The starting design is an antibody Fv whose heavy and light chains sit side by side against a largely helical surface of a LacI-family regulatory protein from Rhodobacterales.

Target sequence: MDEQRTDAETLKYQLKMAGFALSDVAESVGVSRSLVSKVIHRSRSSEPVQEFIAKQIGKSVGELFGTDKPKKENPDE

Starting design: VH: QVQLQQSGAELVRPGTSVKVSCKASGYTFTEYAMEWIKQRPGQGLEWIGVIVPAEGLTNYNEKFRVKATLTADKSSSTAYMQLSSLTSDDSAVYFCARNPRFYWGQGTLVTVSA VL: DIVMTQAAPSVPVTPGESVSISCRSSKSLLLSGGLNLLFWFLQRPGQSPQVLIYRASNRASGVPDRFSGSGSGTAFTLRISRVEAEDVGVYYCMQFYERPITFGSGTRLEIK

A model of the two together, with the target as the first chain:
């Protein structure tokens, strides 16, 4: 395995199997849909978004998002 | 303005099936999941399950996994719930809700009468 | 399953006074960043539910500021100041922390 983290399309599919489109995650956590997409594609990090997603899928944050140290979340980005 | 318009009341006999509809308007139907909730008088609210209309993927409360079947028709922006093998315990008001925190349908009364 | 408990089945109130409605969960609903996945909604007689408070303390659009939510973790409160006749109905708490989604048994607000 080249990487231990779940790729973005697999992650989106797992969310949909748990009953969440990206907009549903955004509304549940209180963030923009754009931020949710960025977290899934690894261009941003957000602990509340990652924890919510991991909870609904039934896996750890590490399993889904890897062990890379995430960059600090910035709501203005 | 988001609206969820549910089909009308149903009076049905035990052992039959019923199909409740929920037509969505005012938003892109395939961008949000649709929840279904049961309300019996004096017995509160129970979550039945959810459908993601874009793929038709579902997730059910274990209590309703045999009882309920959720489907969606993207071309008509309509979600459906079918209840099978009806008993008096299935008599309730059933709601569809887009993210149950914000937008609820008006409810559909299902009465199962011998 | 997370059990949601509303200990009071009803609360009598005199119009113009304030009331608090309690909700407890069998498990913490708290995620990082102070995020509590607890929601309050009102069902008026003969009507569908109306969301009042999302994520424990955020008023939904169009909800008067006399409604407020507080609490964290396992204990939550909905406060209604200056109660009006239109506030009559059943108040429910709901958790969206994990599946299955579960609801409190409801607290009926009654004019005495």

Numbering runs sequentially along each chain, not by an antibody scheme, and residues not marked heavy or light belong to the target. The heavy chain covers Tyr13 to Gly19 with CDR-H2 and reaches the acidic Asp24 and Glu27 with CDR-H1 and CDR-H3. The light chain lies across Phe20, Glu27 to Val29, and the helix running from Glu47 to Gln56. Every structure and every effect described here comes from prediction, not measurement.

The first candidate changes light leucine 35, which rests against Val29 and Pro48, to isoleucine. The edit is computed to be favorable and gives the current lead. Isoleucine keeps the same partners, so the contacts do not explain the gain, though its branching may fit this nonpolar spot better.

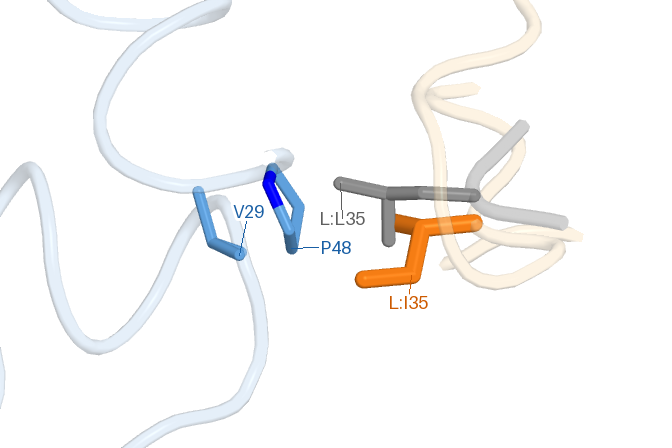
Light leucine 35 to isoleucine beside Val29 and Pro48, with the old side chain in gray, the new in orange and target residues in blue. Dashes in these pictures mark polar contacts in a single prediction; the text counts only contacts that most of the models share.

Heavy phenylalanine 102, in CDR-H3, has no consistent contact with the target and is next changed to leucine. This is computed to be favorable and is carried forward. Leucine lies against Glu27, while heavy Asn99 hydrogen-bonds to Glu27 and heavy Arg101 to Ser28. The smaller side chain may let the loop settle differently.

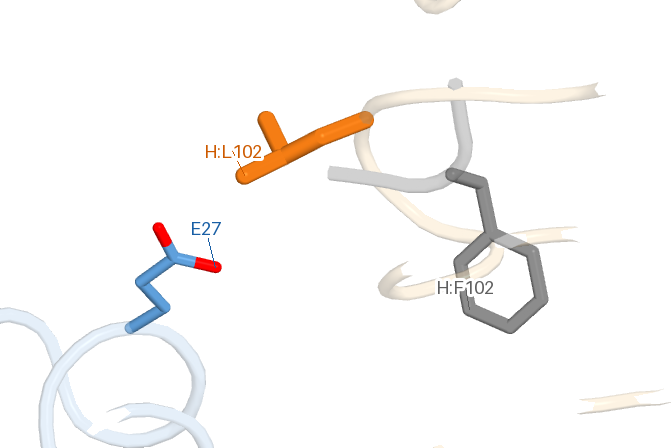
Heavy phenylalanine 102 to leucine, shown with Glu27.

Light phenylalanine 96 to valine removes a CDR-L3 ring that contacts Phe20, Ser28 and Phe52. The result is computed to be neutral, and the current lead stands. Valine only grazes Phe52 and Gln56, which suggests that the ring contributes less than its contacts imply.

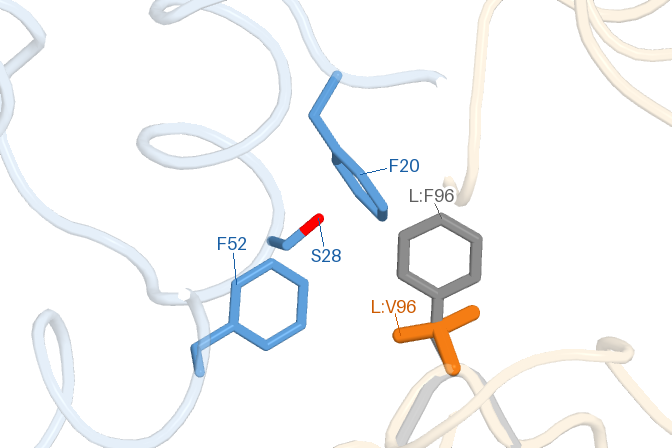
Light phenylalanine 96 to valine, with Phe20, Ser28 and Phe52.

Another candidate changes heavy asparagine 99, the hydrogen-bond partner of Glu27, to arginine. It is computed to be unfavorable. Arginine leans on Phe20 and Asp24 without forming a salt bridge, and the bonds to Glu27 and from heavy Arg101 to Ser28 disappear. Its bulky end may be hard to place here, despite the nearby acids.

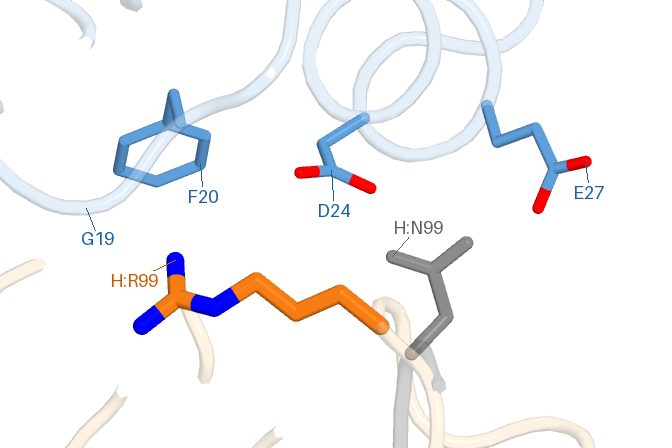
Heavy asparagine 99 to arginine, with Gly19, Phe20, Asp24 and Glu27.

Heavy valine 52, which touches Lys16 and Gly19, is changed to tyrosine, together with heavy asparagine 99 to glutamine. The pair is computed to be unfavorable. Tyrosine contacts Lys16 and Ala21, glutamine trades the Glu27 bond for contact with Asp24, and heavy Asn59 loses Met17 and Ala18. The ring may displace CDR-H2, but either edit could be responsible.

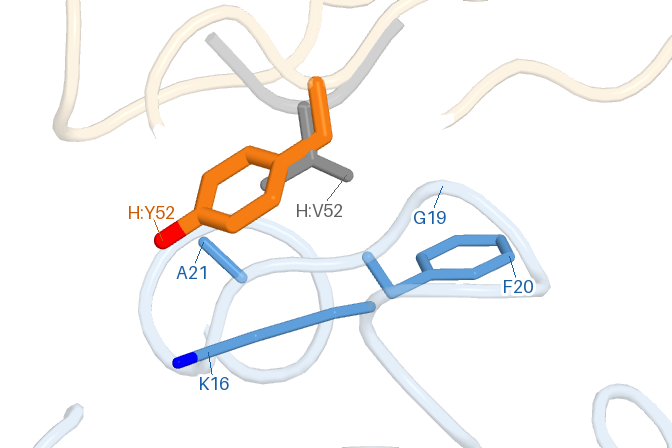
Heavy valine 52 to tyrosine, with Lys16, Gly19, Phe20 and Ala21.

Light tyrosine 97 lies along Lys55 and hydrogen-bonds to Gln56 through its own backbone. Changing it to phenylalanine is computed to make little difference, and the edit is not kept. Both interactions survive, so the hydroxyl appears dispensable.

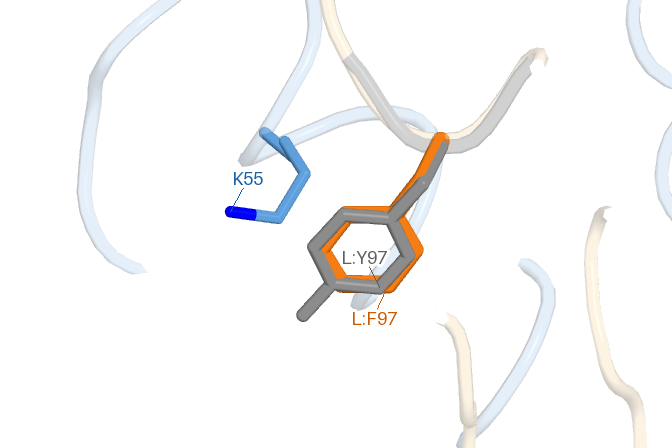
Light tyrosine 97 to phenylalanine, beside Lys55.

In CDR-L1, light leucine 31 to proline replaces a side chain that sits against Phe52. This is computed to be strongly unfavorable. The complex can no longer be placed reliably, so there are no new contacts to interpret. Proline restricts the backbone and lacks an amide hydrogen, and it may distort the loop.

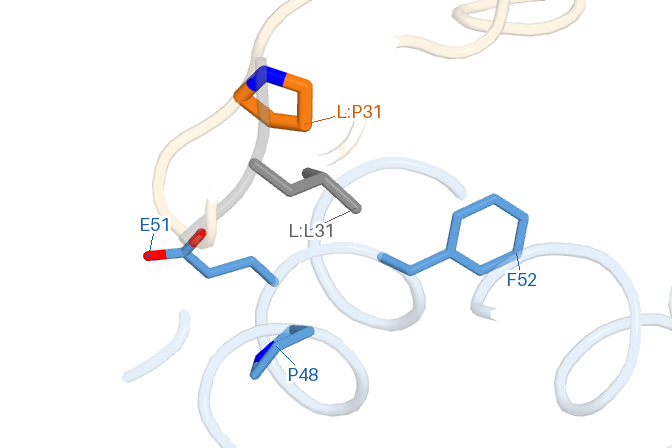
Light leucine 31 to proline, with Pro48, Glu51 and Phe52.

Light leucine 37 also contacts Phe52, and the next candidate changes it to glutamine. The effect is computed to be unfavorable. Glutamine leaves the ring and hydrogen-bonds to the Ser28 backbone, while heavy Arg101 and light Phe96 lose Ser28. The new polar bond seems a poor exchange for nonpolar cover on Phe52.

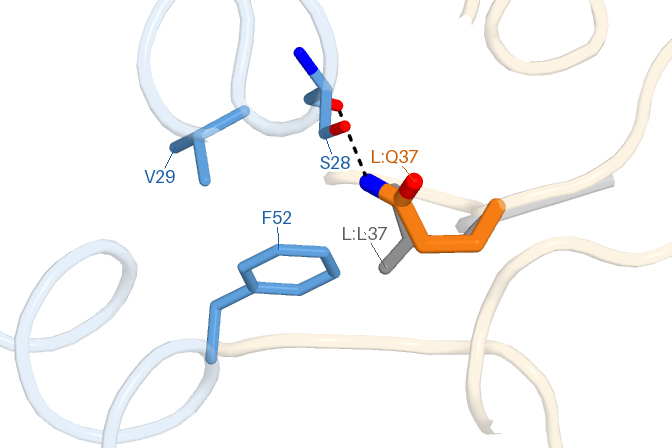
Light leucine 37 to glutamine, with Ser28, Val29 and Phe52.

Heavy leucine 57 to tryptophan is then combined with light serine 32 to phenylalanine. The leucine touches Tyr13, Lys16 and Met17, while the serine touches Glu47 and hydrogen-bonds to Glu51 through both backbone and side chain. Together the edits are computed to be strongly unfavorable. Tryptophan keeps the same partners, but heavy Asn59 loses its bond to Met17. Phenylalanine retains the backbone bond but gives up Glu47 and the hydroxyl's bond to Glu51. Crowding and lost polar bonding are both plausible, and their shares are unknown.

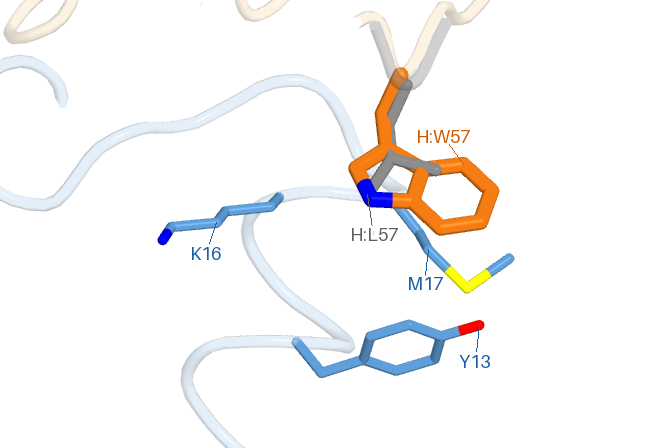
Heavy leucine 57 to tryptophan, with Tyr13, Lys16 and Met17.

Light arginine 55, in CDR-L2, hydrogen-bonds to the Glu27 backbone and lies over Val29 and Gly30. Its change to lysine is computed to be strongly unfavorable. Lysine only brushes Ser28 to Gly30, and the backbone bond is gone. Since the charge is unchanged, the reach and flat, hydrogen-bonding guanidinium group of arginine probably matter.

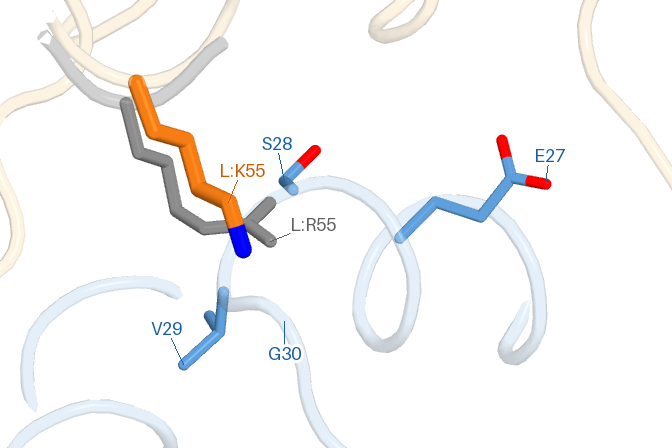
Light arginine 55 to lysine, with Glu27, Ser28, Val29 and Gly30.

Heavy tyrosine 32, which contacts Ser23 and Glu27 from CDR-H1, becomes arginine, while light phenylalanine 96, against Phe20, Ser28 and Phe52, becomes glycine. The combination is computed to be favorable, and both edits enter the current lead. Arginine forms salt bridges with Asp24 and Glu27, while glycine makes almost no contact. Heavy Asn99 shifts from Glu27 to bond with the Gly19 backbone and touch Phe20 and Asp24. Charge pairing is an attractive explanation, but the space freed by glycine may also count, and neither edit is tested alone.

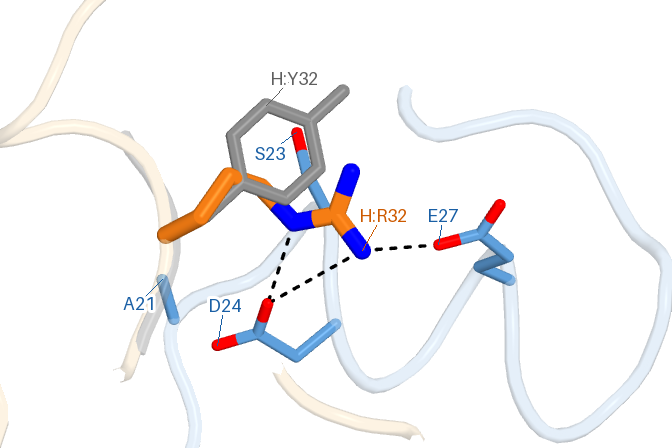
Heavy tyrosine 32 to arginine, with Ala21, Ser23, Asp24 and Glu27.

The next candidate pairs heavy leucine 57 to lysine, at the patch of Tyr13, Lys16 and Met17, with light isoleucine 35 to methionine, where the current lead touches Pro48. Its outcome is computed to be strongly unfavorable. Methionine contacts Val29 and Pro48, whereas lysine loses Tyr13 and brings a positive charge near Lys16. Heavy Asn59 and heavy Asn99 also lose their bonds to the target backbone. Repulsion may contribute, although a cost from methionine cannot be excluded.

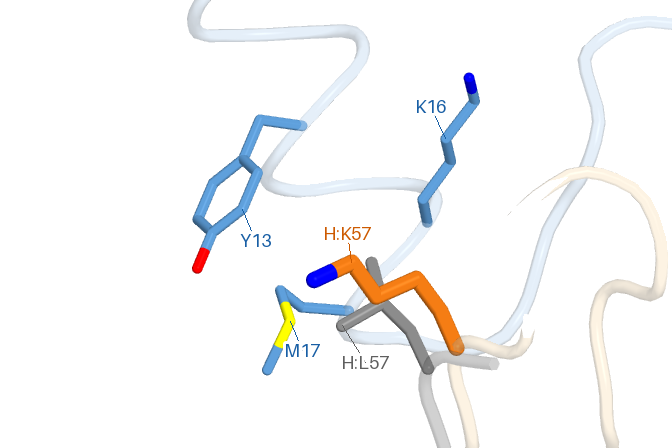
Heavy leucine 57 to lysine, with Tyr13, Lys16 and Met17.

Heavy proline 100, against Glu27 and Ser28, is changed to tryptophan alongside light arginine 99 to lysine, where the arginine bonds to the Ala18 backbone and touches Phe20. These edits are computed to be unfavorable. Lysine preserves both interactions, and tryptophan hydrogen-bonds to Ser28 and the Asp24 backbone. Heavy Arg32, however, loses its salt bridge to Asp24, perhaps displaced by the large ring. The edits' separate effects remain unresolved.

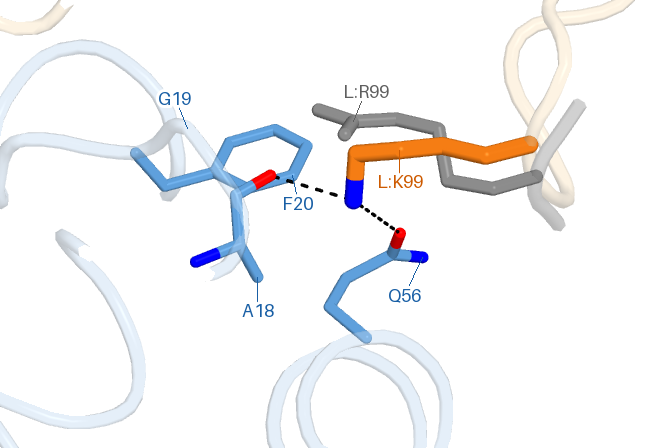
Light arginine 99 to lysine, with Ala18, Gly19, Phe20 and Gln56.

Heavy arginine 32 to tyrosine replaces the partner of Asp24 and Glu27, and heavy leucine 102 to arginine alters another Glu27 contact in the same candidate. The result is computed to be unfavorable. Tyrosine touches only Ser23, and the new arginine scarcely reaches Glu27. This fits the idea that a positive charge must be well placed to help, though the loss of leucine could also be responsible.

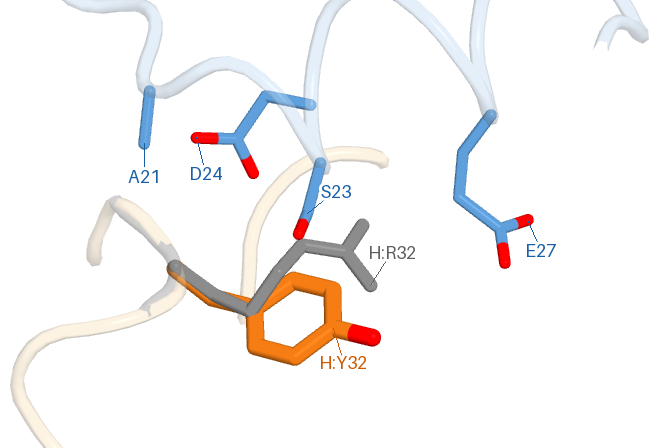
Heavy arginine 32 to tyrosine, with Ala21, Ser23, Asp24 and Glu27.

Heavy threonine 58, only just in contact with Met17, is changed to methionine, and heavy asparagine 99, now engaging Gly19, Phe20 and Asp24, to lysine. The pair is computed to be neutral and is not retained. Methionine stays peripheral, and lysine keeps the asparagine's partners, including the Gly19 backbone bond. A longer side chain thus seems tolerable at heavy 99 in this setting, unless the two edits offset each other.

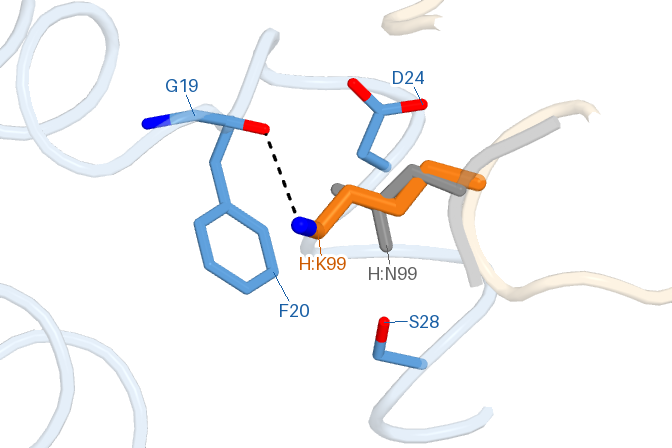
Heavy asparagine 99 to lysine, with Gly19, Phe20, Asp24 and Ser28.

The best design overall carries light leucine 35 to isoleucine, heavy phenylalanine 102 to leucine, heavy tyrosine 32 to arginine and light phenylalanine 96 to glycine. It is computed to be far more favorable than the start, with a confidently predicted interface.

Final design: VH: QVQLQQSGAELVRPGTSVKVSCKASGYTFTERAMEWIKQRPGQGLEWIGVIVPAEGLTNYNEKFRVKATLTADKSSSTAYMQLSSLTSDDSAVYFCARNPRLYWGQGTLVTVSA VL: DIVMTQAAPSVPVTPGESVSISCRSSKSLLLSGGINLLFWFLQRPGQSPQVLIYRASNRASGVPDRFSGSGSGTAFTLRISRVEAEDVGVYYCMQGYERPITFGSGTRLEIK

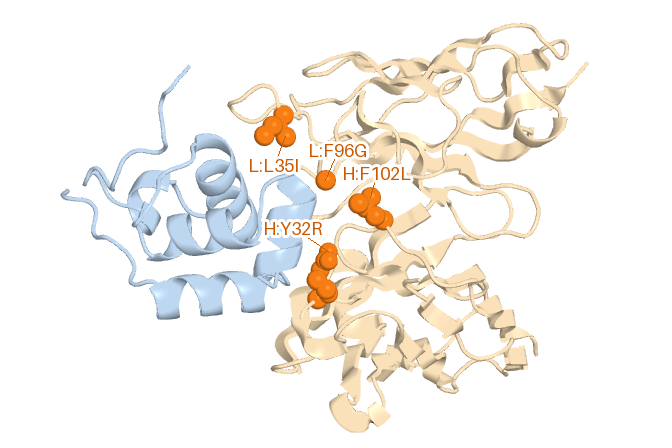
The whole final complex, with the target in pale blue, the binder in pale orange and side chains that differ from the start as orange spheres.

Against this target, the predictions favor positive charge placed to reach Asp24 and Glu27, as at heavy Arg32 and heavy Arg98, and arginine at light 55 to engage the Glu27 backbone. They favor aliphatic side chains elsewhere: leucine at light 31 and 37 against Phe52, isoleucine at light 35 by Pro48, and leucine at heavy 102 by Glu27. Heavy Val52, heavy Leu57 and light Ser32 also appear worth keeping, though they were changed only in pairs. Heavy Glu55 and light Glu98 pair with Lys16 and Lys55, and heavy Asn59 bonds to the Met17 backbone, but these positions are untested. Light 96 needs no ring, and light 97 no hydroxyl. The predictions disfavor proline at light 31, glutamine at light 37, lysine at light 55 and arginine at heavy 99. Less certainly, they also disfavor large rings at heavy 52, 57 and 100 or light 32, and positive charge next to Lys16.